The target is fructose/tagatose bisphosphate aldolase from Clostridia.

Target sequence: MLVSLQEMLQEAEKKNFAIASINTPNQISLRAVIQAAEDTNMPVTINHAQTEEDVVPIEIAVPLMLEYAGKSTAPISVHVDHGYDFDHCMKAVRLGCTSIMHDNSRFSLWENIERTRRFVDIVHPLGIGVEAELGAMPNNMPSEVHGQEASDLSDLSVYFTNPDEAEIFCREAGCDVLTVSFGTVHGMYAGEPNLDIELVKKIRAKAGNVALGMHGGSGTPFNQIQSAIDAGIRKINYFTAIDTAPAPYLAKTISEATNPVNFCHLANQAMEIIYEKTVEILTVFKNEKKF

Starting minibinder: DDDDDDDDTAFRYILRMFIALIENDDDDEDYTTFARLRQIFRNNRFTKEQMSIIAYVLLLIFPDDDPKYQHARRQLKEFLEWLERQ

Predicted structure:
Amino acid sequence: MLVSLQEMLQEAEKKNFAIASINTPNQISLRAVIQAAEDTNMPVTINHAQTEEDVVPIEIAVPLMLEYAGKSTAPISVHVDHGYDFDHCMKAVRLGCTSIMHDNSRFSLWENIERTRRFVDIVHPLGIGVEAELGAMPNNMPSEVHGQEASDLSDLSVYFTNPDEAEIFCREAGCDVLTVSFGTVHGMYAGEPNLDIELVKKIRAKAGNVALGMHGGSGTPFNQIQSAIDAGIRKINYFTAIDTAPAPYLAKTISEATNPVNFCHLANQAMEIIYEKTVEILTVFKNEKKF
Amino acid sequence: DDDDDDDDTAFRYILRMFIALIENDDDDEDYTTFARLRQIFRNNRFTKEQMSIIAYVLLLIFPDDDPKYQHARRQLKEFLEWLERQ
């Protein structure tokens, strides 16, 4: 069932959970993620990232994502992840995406605000939710799907969101979700994570009605994910751990085979593994407390 | 209060309808983009300002350098010129 990001965020705030934001760059991942959302009764965004254009064009991905989302019993938004180019984001609007991250984080604070405000003013009349980003997200393990380089991880605090800048951003930009940096990385952690949960609380106190987002959930200990949700995180990108999970199992299947291994059988195995990993993470994001 | 939400829903529906019509290149000569917008305005559902916003937003959504959209874009510009005289 196609549901607006704004409606999902209202429910997440009310019930103290996080919306999972998961890239679905193929039919197998898409089907597995949607089935997991249905079986857990959890809302999700299913994502196409602009950097995935060389894996699957948005013109192919989004129509299929909309069909599955429309038929699903789960609340789903069809979401653009990291839409850097305005024209790419407008293509997503034409294709029927229900929420869009127009990522202007590479610009200065006020240019990021101005570009985000302009985009919001165009797409909010359509009911399209907008995610923005302030701060930088270091990349520890470049995905072959994304093709991005690794970042300097020696001091993550250089990437952290400034709470005073976040206050200005939330007041002026008009976005529905602001993704912030507080010690997360894209990919997998090289060592033990050190998330600044108190920073999240400071930013939340200054964000008004804007929800907070987190990228780089993969490899974050589940107790720290739930601490981030309790501090105010309402939307969490989680993909690398899901997308890397099938490979060891597929390698074992191939290495033990005495007959030719059909690709469709590997794809079905991958789908089951992706499903199981997604159910696990959606259960964590539900953030239920024993009371 | 609920009336304001219903007006916002109708506004969004109109935008999405035109996005679909323009994207699918629906070349019905009897019901051009211009004629459809004019009919909606004449039905008094939306103000002149709201109709201007609809046409302007559609021009921002559909790029001016793609030949696929040139006919629809001309119709949108003609509507804005017509609307200015109303």
């Amino acid at each position: 069932m196609l549901v607006s990001l704004q409606e999902m965020l209202q429910e997440a705030e009310k019930k103290n959970f996080a919306i999972a934001s998961i890239n679905t760059p193929n039919q197998i991942s898409l089907r597995a993620v949607i089935q997991a959302a249905e079986d857990t009764n959890m809302p999700v965004t299913i994502n196409h990232a602009q950097t995935e254009e060389d894996v699957v064009p948005i013109e192919i991905a989004v129509p299929l994502m909309l069909e599955y989302a429309g038929k699903s019993t789960a609340p789903i938004s069809v979401h653009v992840d990291h839409g850097y180019d305005f024209d790419h984001c407008m293509k997503a609007v034409r294709l029927g995406c229900t929420s869009i991250m127009h990522d202007n984080s590479r610009f200065s604070l006020w240019e990021n605000i101005e570009r985000t405000r302009r985009f919001v003013d165009i797409v909010h009349p359509l009911g399209i939710g907008v995610e923005a980003e302030l701060g930088a997200m270091p990349n520890n393990m470049p995905s072959e799907v994304h093709g991005q380089e690794a970042s300097d991880l020696s001091d993550l605090s250089v990437y952290f969101t400034n709470p005073d800048e976040a206050e200005i951003f939330c007041r002026e930009a008009g976005c529905d979700v602001l993704t912030v940096s507080f010690g997360t990385v894209h990919g997998m952690y090289a060592g033990e994570p050190n998330l600044d949960i108190e920073l999240v609380k400071k930013i939340r106190a200054k964000a008004g009605n804007v929800a907070l987002g987190m990228h780089g959930g993969s490899g974050t200990p589940f107790n720290q994910i739930q601490s981030a949700i309790d501090a105010g995180i309402r939307k969490i990108n989680y993909f690398t751990a899901i997308d890397t999970a099938p490979a060891p199992y597929l390698a074992k299947t191939i290495s033990e085979a005495t007959n030719p291994v059909n690709f469709c059988h590997l794809a079905n195995q991958a789908m089951e593994i992706i499903y199981e990993k997604t159910v696990e993470i959606l259960t964590v994001f539900k953030n239920e407390k024993k009371f | 209060d609920d009336d304001d939400d219903d007006d916002d829903t109708a506004f969004r529906y109109i935008l999405r309808m035109f996005i679909a019509l323009i994207e699918n290149d629906d070349d019905d000569e009897d019901y051009t983009t211009f004629a459809r917008l004019r009919q909606i305005f004449r039905n008094n559902r939306f103000t002149k300002e709201q109709m201007s916003i609809i046409a302007y937003v559609l021009l921002l959504i559909f790029p001016d350098d793609d030949p696929k959209y040139q006919h629809a874009r001309r119709q949108l510009k003609e509507f804005l010129e017509w609307l200015e005289r109303q």

Nothing here is measured in a lab: every structure and every effect comes from computational prediction.

## Step 1: positions 9, 15 and 68

Changing the binder's T to Q at position 9, L to H at 15 and K to R at 68 is predicted to be severely damaging. No reliable pose emerges. Only L15 has steady contacts beforehand, resting on the target's P125 and L126, so polar histidine on this hydrophobic patch is the likeliest cause.

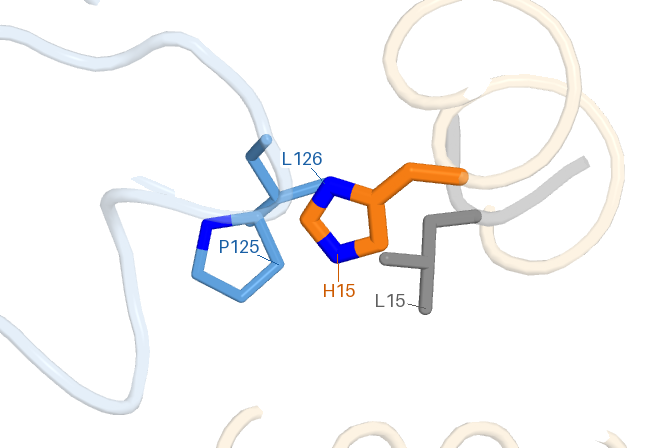
L to H at 15, overlaid on the earlier pose near target P125 and L126, with the old side chain gray, the new one orange and the target's residues blue. Only one of the repeated predictions is pictured each time, with dashes for its possible hydrogen bonds; some don't hold up in repeat predictions, and the text doesn't count them.

## Step 2: positions 11 and 16

Mutating F to W at position 11 and R to Q at 16 is predicted to be damaging, leaving the pose uncertain. In the starting binder's first helix, F11 lies against target P125 and R16 hydrogen-bonds to the backbone of target L126. Tryptophan may fit poorly, or the shorter glutamine may miss that bond.

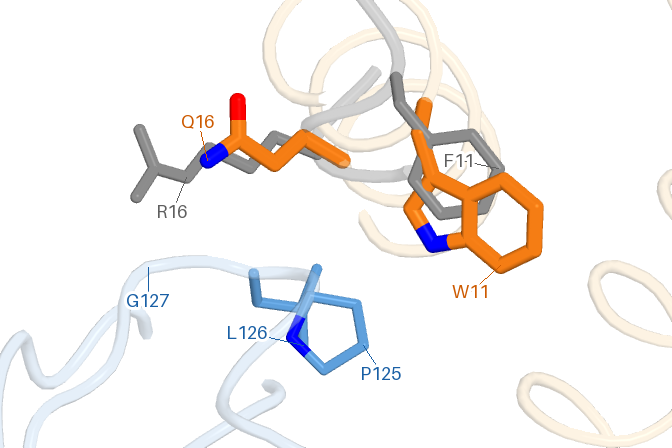
F to W at 11 and R to Q at 16, by target P125, L126 and G127.

## Step 3: positions 12, 57 and 60

Together, R to Y at position 12, V to I at 57 and L to A at 60 are predicted to be advantageous, and they carry forward. Binder Y12 keeps arginine's contact with target L126 but not G127. In the third helix, V57 only grazes target I122, whereas the larger I57 packs against target P125; A60 still meets target I122.

Binder Y69 also gains packing and a hydrogen bond with target R94. These additions may outweigh the new proximity of two acids, binder D65 and target D87.

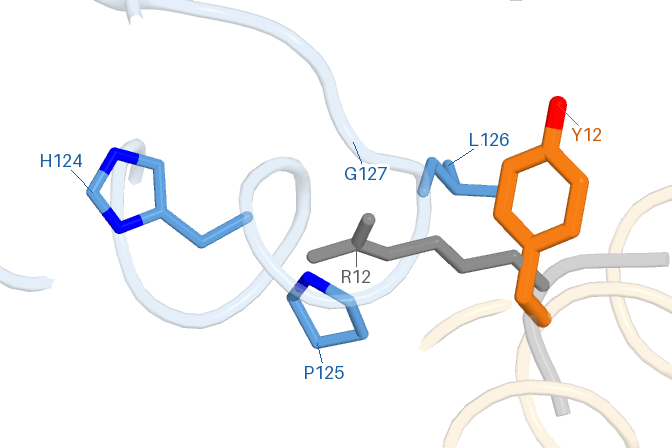
R to Y at 12, beside target H124 through G127.

## Step 4: positions 8 and 11

The mutations D to P at position 8 and F to S at 11 are predicted to be advantageous and are kept. Neither residue at 8 steadily touches the target, and serine gives up most of phenylalanine's contact with target P125. The contacts do not explain the gain, though proline often suits the start of a helix, where position 8 sits.

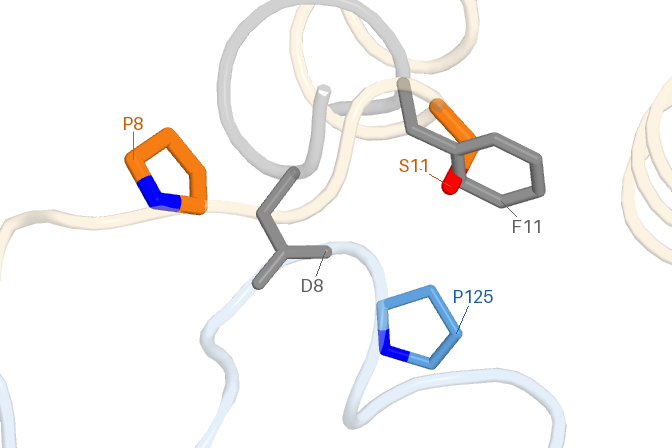
F to S at 11 and D to P at 8, with target P125.

## Step 5: positions 23 and 62

Replacing E with Y at position 23 and F with I at 62 is predicted to be highly damaging. In the best design so far, both engage target R94: E23 through a salt bridge, and the loop residue F62 through packing. Removing the charge and the ring together may explain why no dependable pose remains.

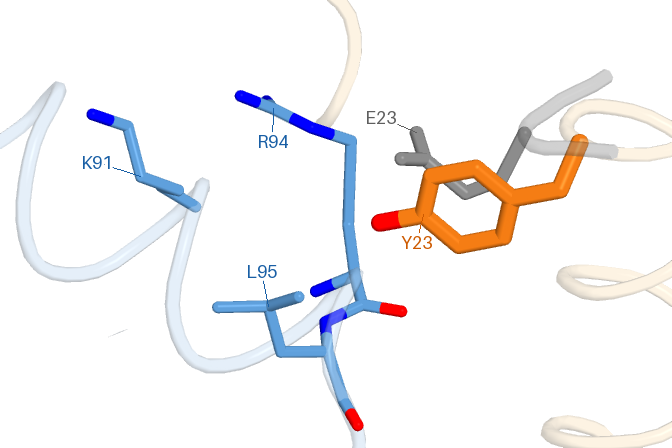
E to Y at 23, near target K91, R94 and L95.

## Step 6: positions 15, 16 and 23

The combination of L to M at position 15, R to Q at 16 and E to T at 23 is predicted to be very damaging, with no trustworthy pose. Binder R16 by now only brushes target L126. The likelier costs are losing the salt bridge to target R94 and disturbing leucine's fit on target P125 and L126.

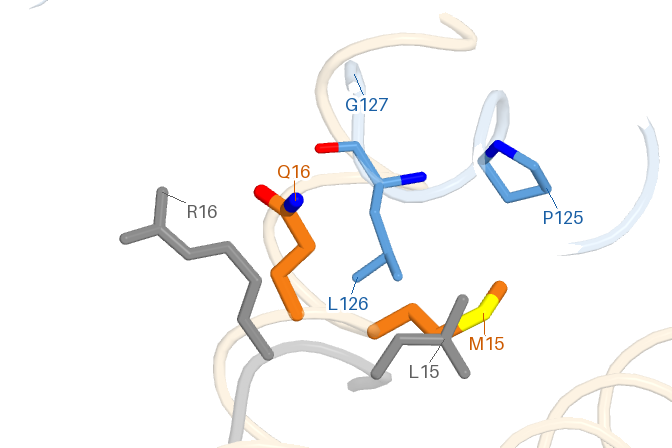
R to Q at 16 and L to M at 15, overlaid on the earlier pose by target P125, L126 and G127.

## Step 7: positions 30, 60 and 85

Changing D to A at position 30, A to F at 60 and R to A at 85 is predicted to be severely damaging. The binder cannot be placed reliably. Only A60 contacts the target beforehand, at I122, but the other two mutations remove charges that could matter to the binder's fold. The cause stays open.

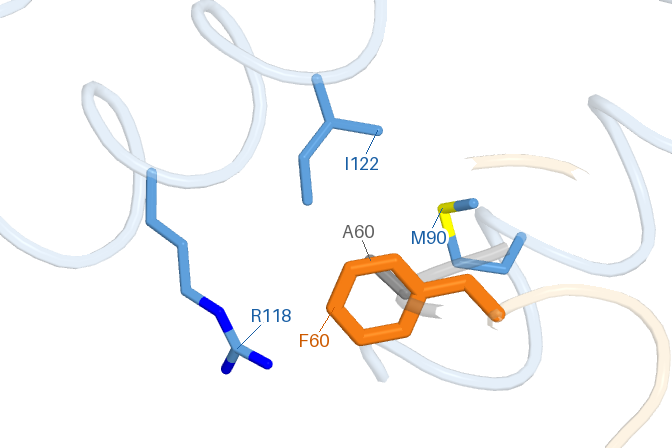
A to F at 60, near target M90, R118 and I122.

## Step 8: positions 15, 19 and 60

Mutating L to R at position 15, I to N at 19 and A to V at 60 is predicted to be strongly damaging, again without a credible pose. Binder L15 and I19 both cover target L126, so charged and polar replacements plausibly spoil that hydrophobic contact. Valine's effect beside target I122 cannot be separated out.

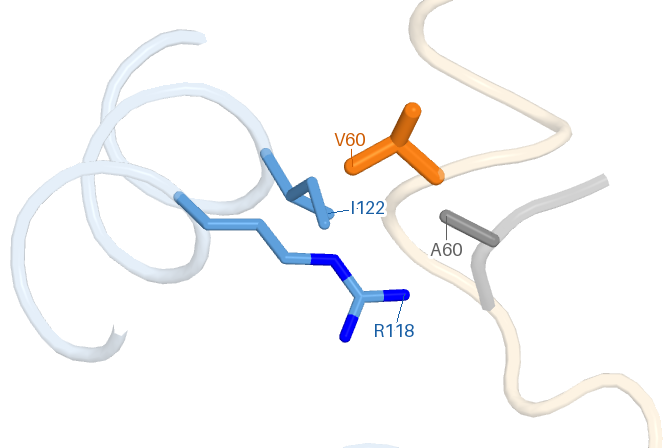
A to V at 60, overlaid on the earlier pose near target R118 and I122.

## Step 9: positions 23 and 69

The pair E to D at position 23 and Y to R at 69 is predicted to be highly damaging, and the pose becomes uncertain. Both original residues hold target R94. Aspartate may be too short for the salt bridge, while arginine replaces tyrosine's ring and hydrogen bond with a potentially repulsive positive charge.

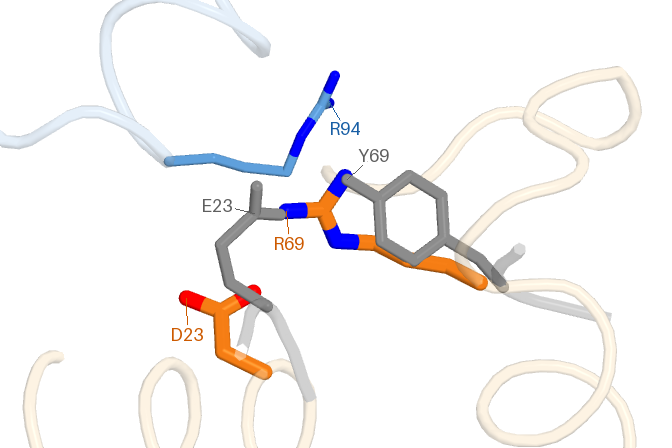
Y to R at 69 and E to D at 23, overlaid on the earlier pose around target R94.

## Step 10: positions 19, 57 and 61

Swapping I to F at position 19 and I to L at both 57 and 61 is predicted to be severely damaging; no convincing pose results. Beforehand, binder I19 meets target L126, I57 meets target I122 and P125, and I61 meets target M90, V93 and R94. All three replacements are hydrophobic, which suggests that shape matters too.

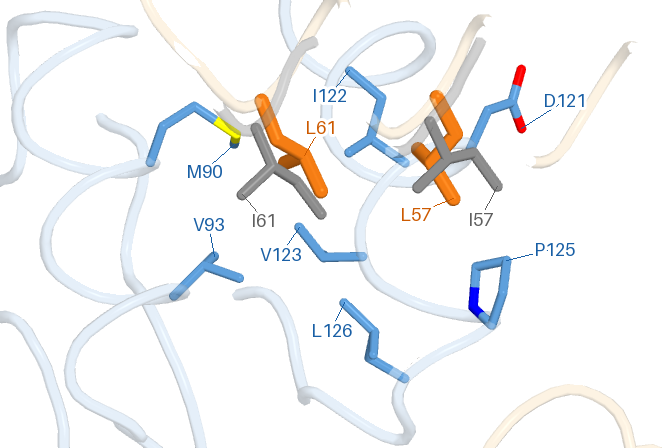
I to L at 57 and 61, overlaid on the earlier pose near target M90, V93, I122 and P125.

## Step 11: positions 3, 9 and 14

Changing D to N at position 3, T to Q at 9 and I to V at 14 is predicted to be advantageous, giving a new best design so far. Binder T9 only skims target P125, and none of the new residues makes a steady contact, so the gain is unexplained. Glutamine's presence here does make it a less likely culprit in step 1.

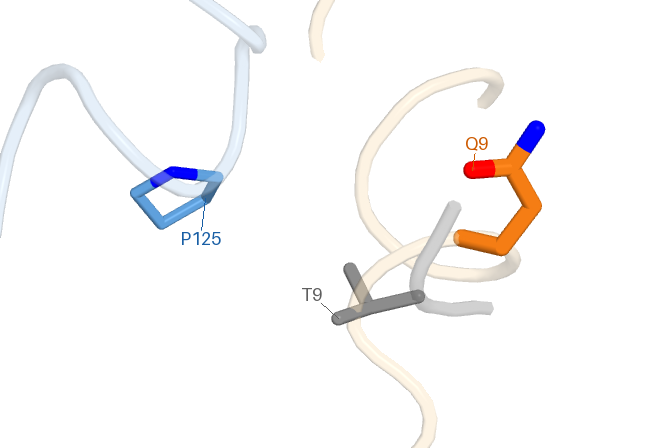
T to Q at 9, with target P125.

## Step 12: positions 54 and 60

The mutations I to K at position 54 and A to F at 60 are predicted to be advantageous, and both stay. Binder I54 has no steady contact, but K54 hydrogen-bonds to the backbone of target P125. F60 extends alanine's contact with target I122 to target F86.

The pose shifts. Binder P8 now meets target Q6 and G127, and binder D7 nears the like-charged target E7. Binder Y12 loses its packing on target L126, R16 its hydrogen bond there, and L15 its contact with target P125. F60 also appears in step 7, so its value seems to depend on the accompanying residues.

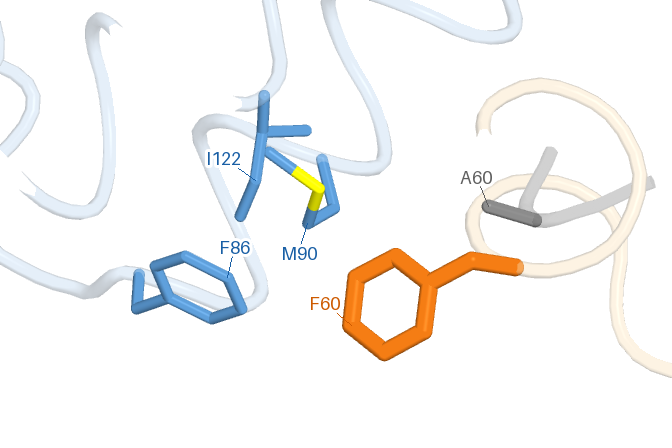
A to F at 60 near target F86, M90 and I122, with the old binder overlaid on the new pose.

## Step 13: positions 15, 58 and 61

Taken together, L to H at position 15, L to V at 58 and I to A at 61 are predicted to be very damaging. Binder H15 hydrogen-bonds to the backbone of target V93 but loses leucine's contact with target I128. V58 still touches target L126. A61 keeps its backbone hydrogen bond and packing with target R94 but loses target V93 and I122. Thinner hydrophobic packing probably outweighs the added bond.

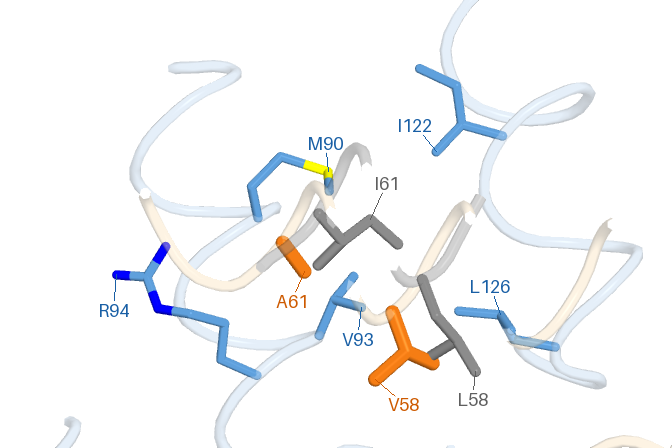
I to A at 61 and L to V at 58, near target V93, R94, I122 and L126.

## Step 14: positions 15, 42 and 53

Mutating L to H at position 15, R to L at 42 and I to V at 53 is predicted to be damaging. Binder H15 again trades target I128 for a hydrogen bond to target V93. Position 42 stays clear of the target, and V53 retains the contact with target P125. Other contacts rearrange, but the recurring histidine is the main suspect.

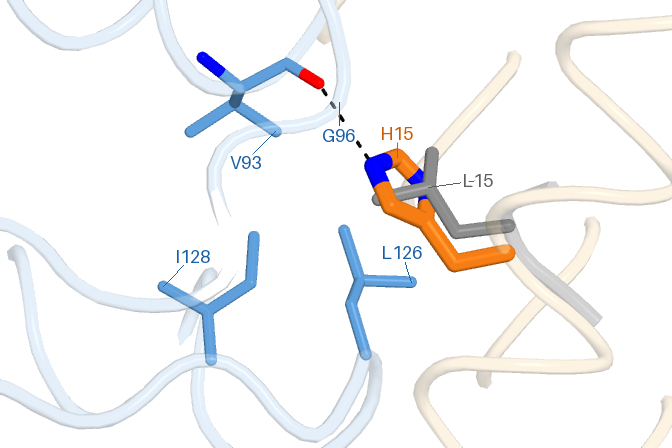
L to H at 15, among target V93, G96, L126 and I128.

## What the predictions favor

The best design overall comes from step 12 and also carries the mutations of steps 3, 4 and 11. It is predicted to be far better than the start, with a confidently modelled interface.

Final sequence: DDNDDDDPQASYYVLRMFIALIENDDDDEDYTTFARLRQIFRNNRFTKEQMSIKAYILLFIFPDDDPKYQHARRQLKEFLEWLERQ

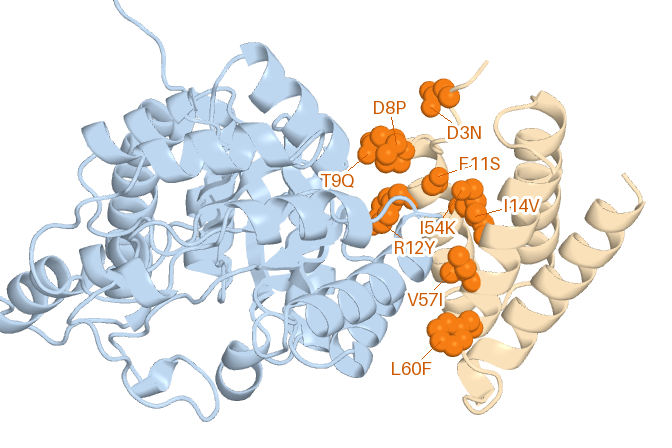
The final complex, with the target pale blue, the binder pale orange and side chains that differ from the start as orange spheres.

The predictions favor well-fitted hydrophobic side chains over target V93, I122, P125, L126 and I128, supplied by binder L15, I53, I57, L58 and I61. Aromatic rings flank them: binder F60 on target F86 and I122, and binder F62 and Y69 on target R94. Hydrogen bonds to the target's backbone complete the interface, from binder Q9 to target L2 and S4, Y12 to target G96 and L126, and K54 to target P125.

The predictions argue against replacing binder L15, especially with polar residues, against shrinking or reshaping I61, and against stripping target R94 of its aromatic partners or, in the earlier pose, of binder E23. Because mutations always come in groups, these preferences remain inferences.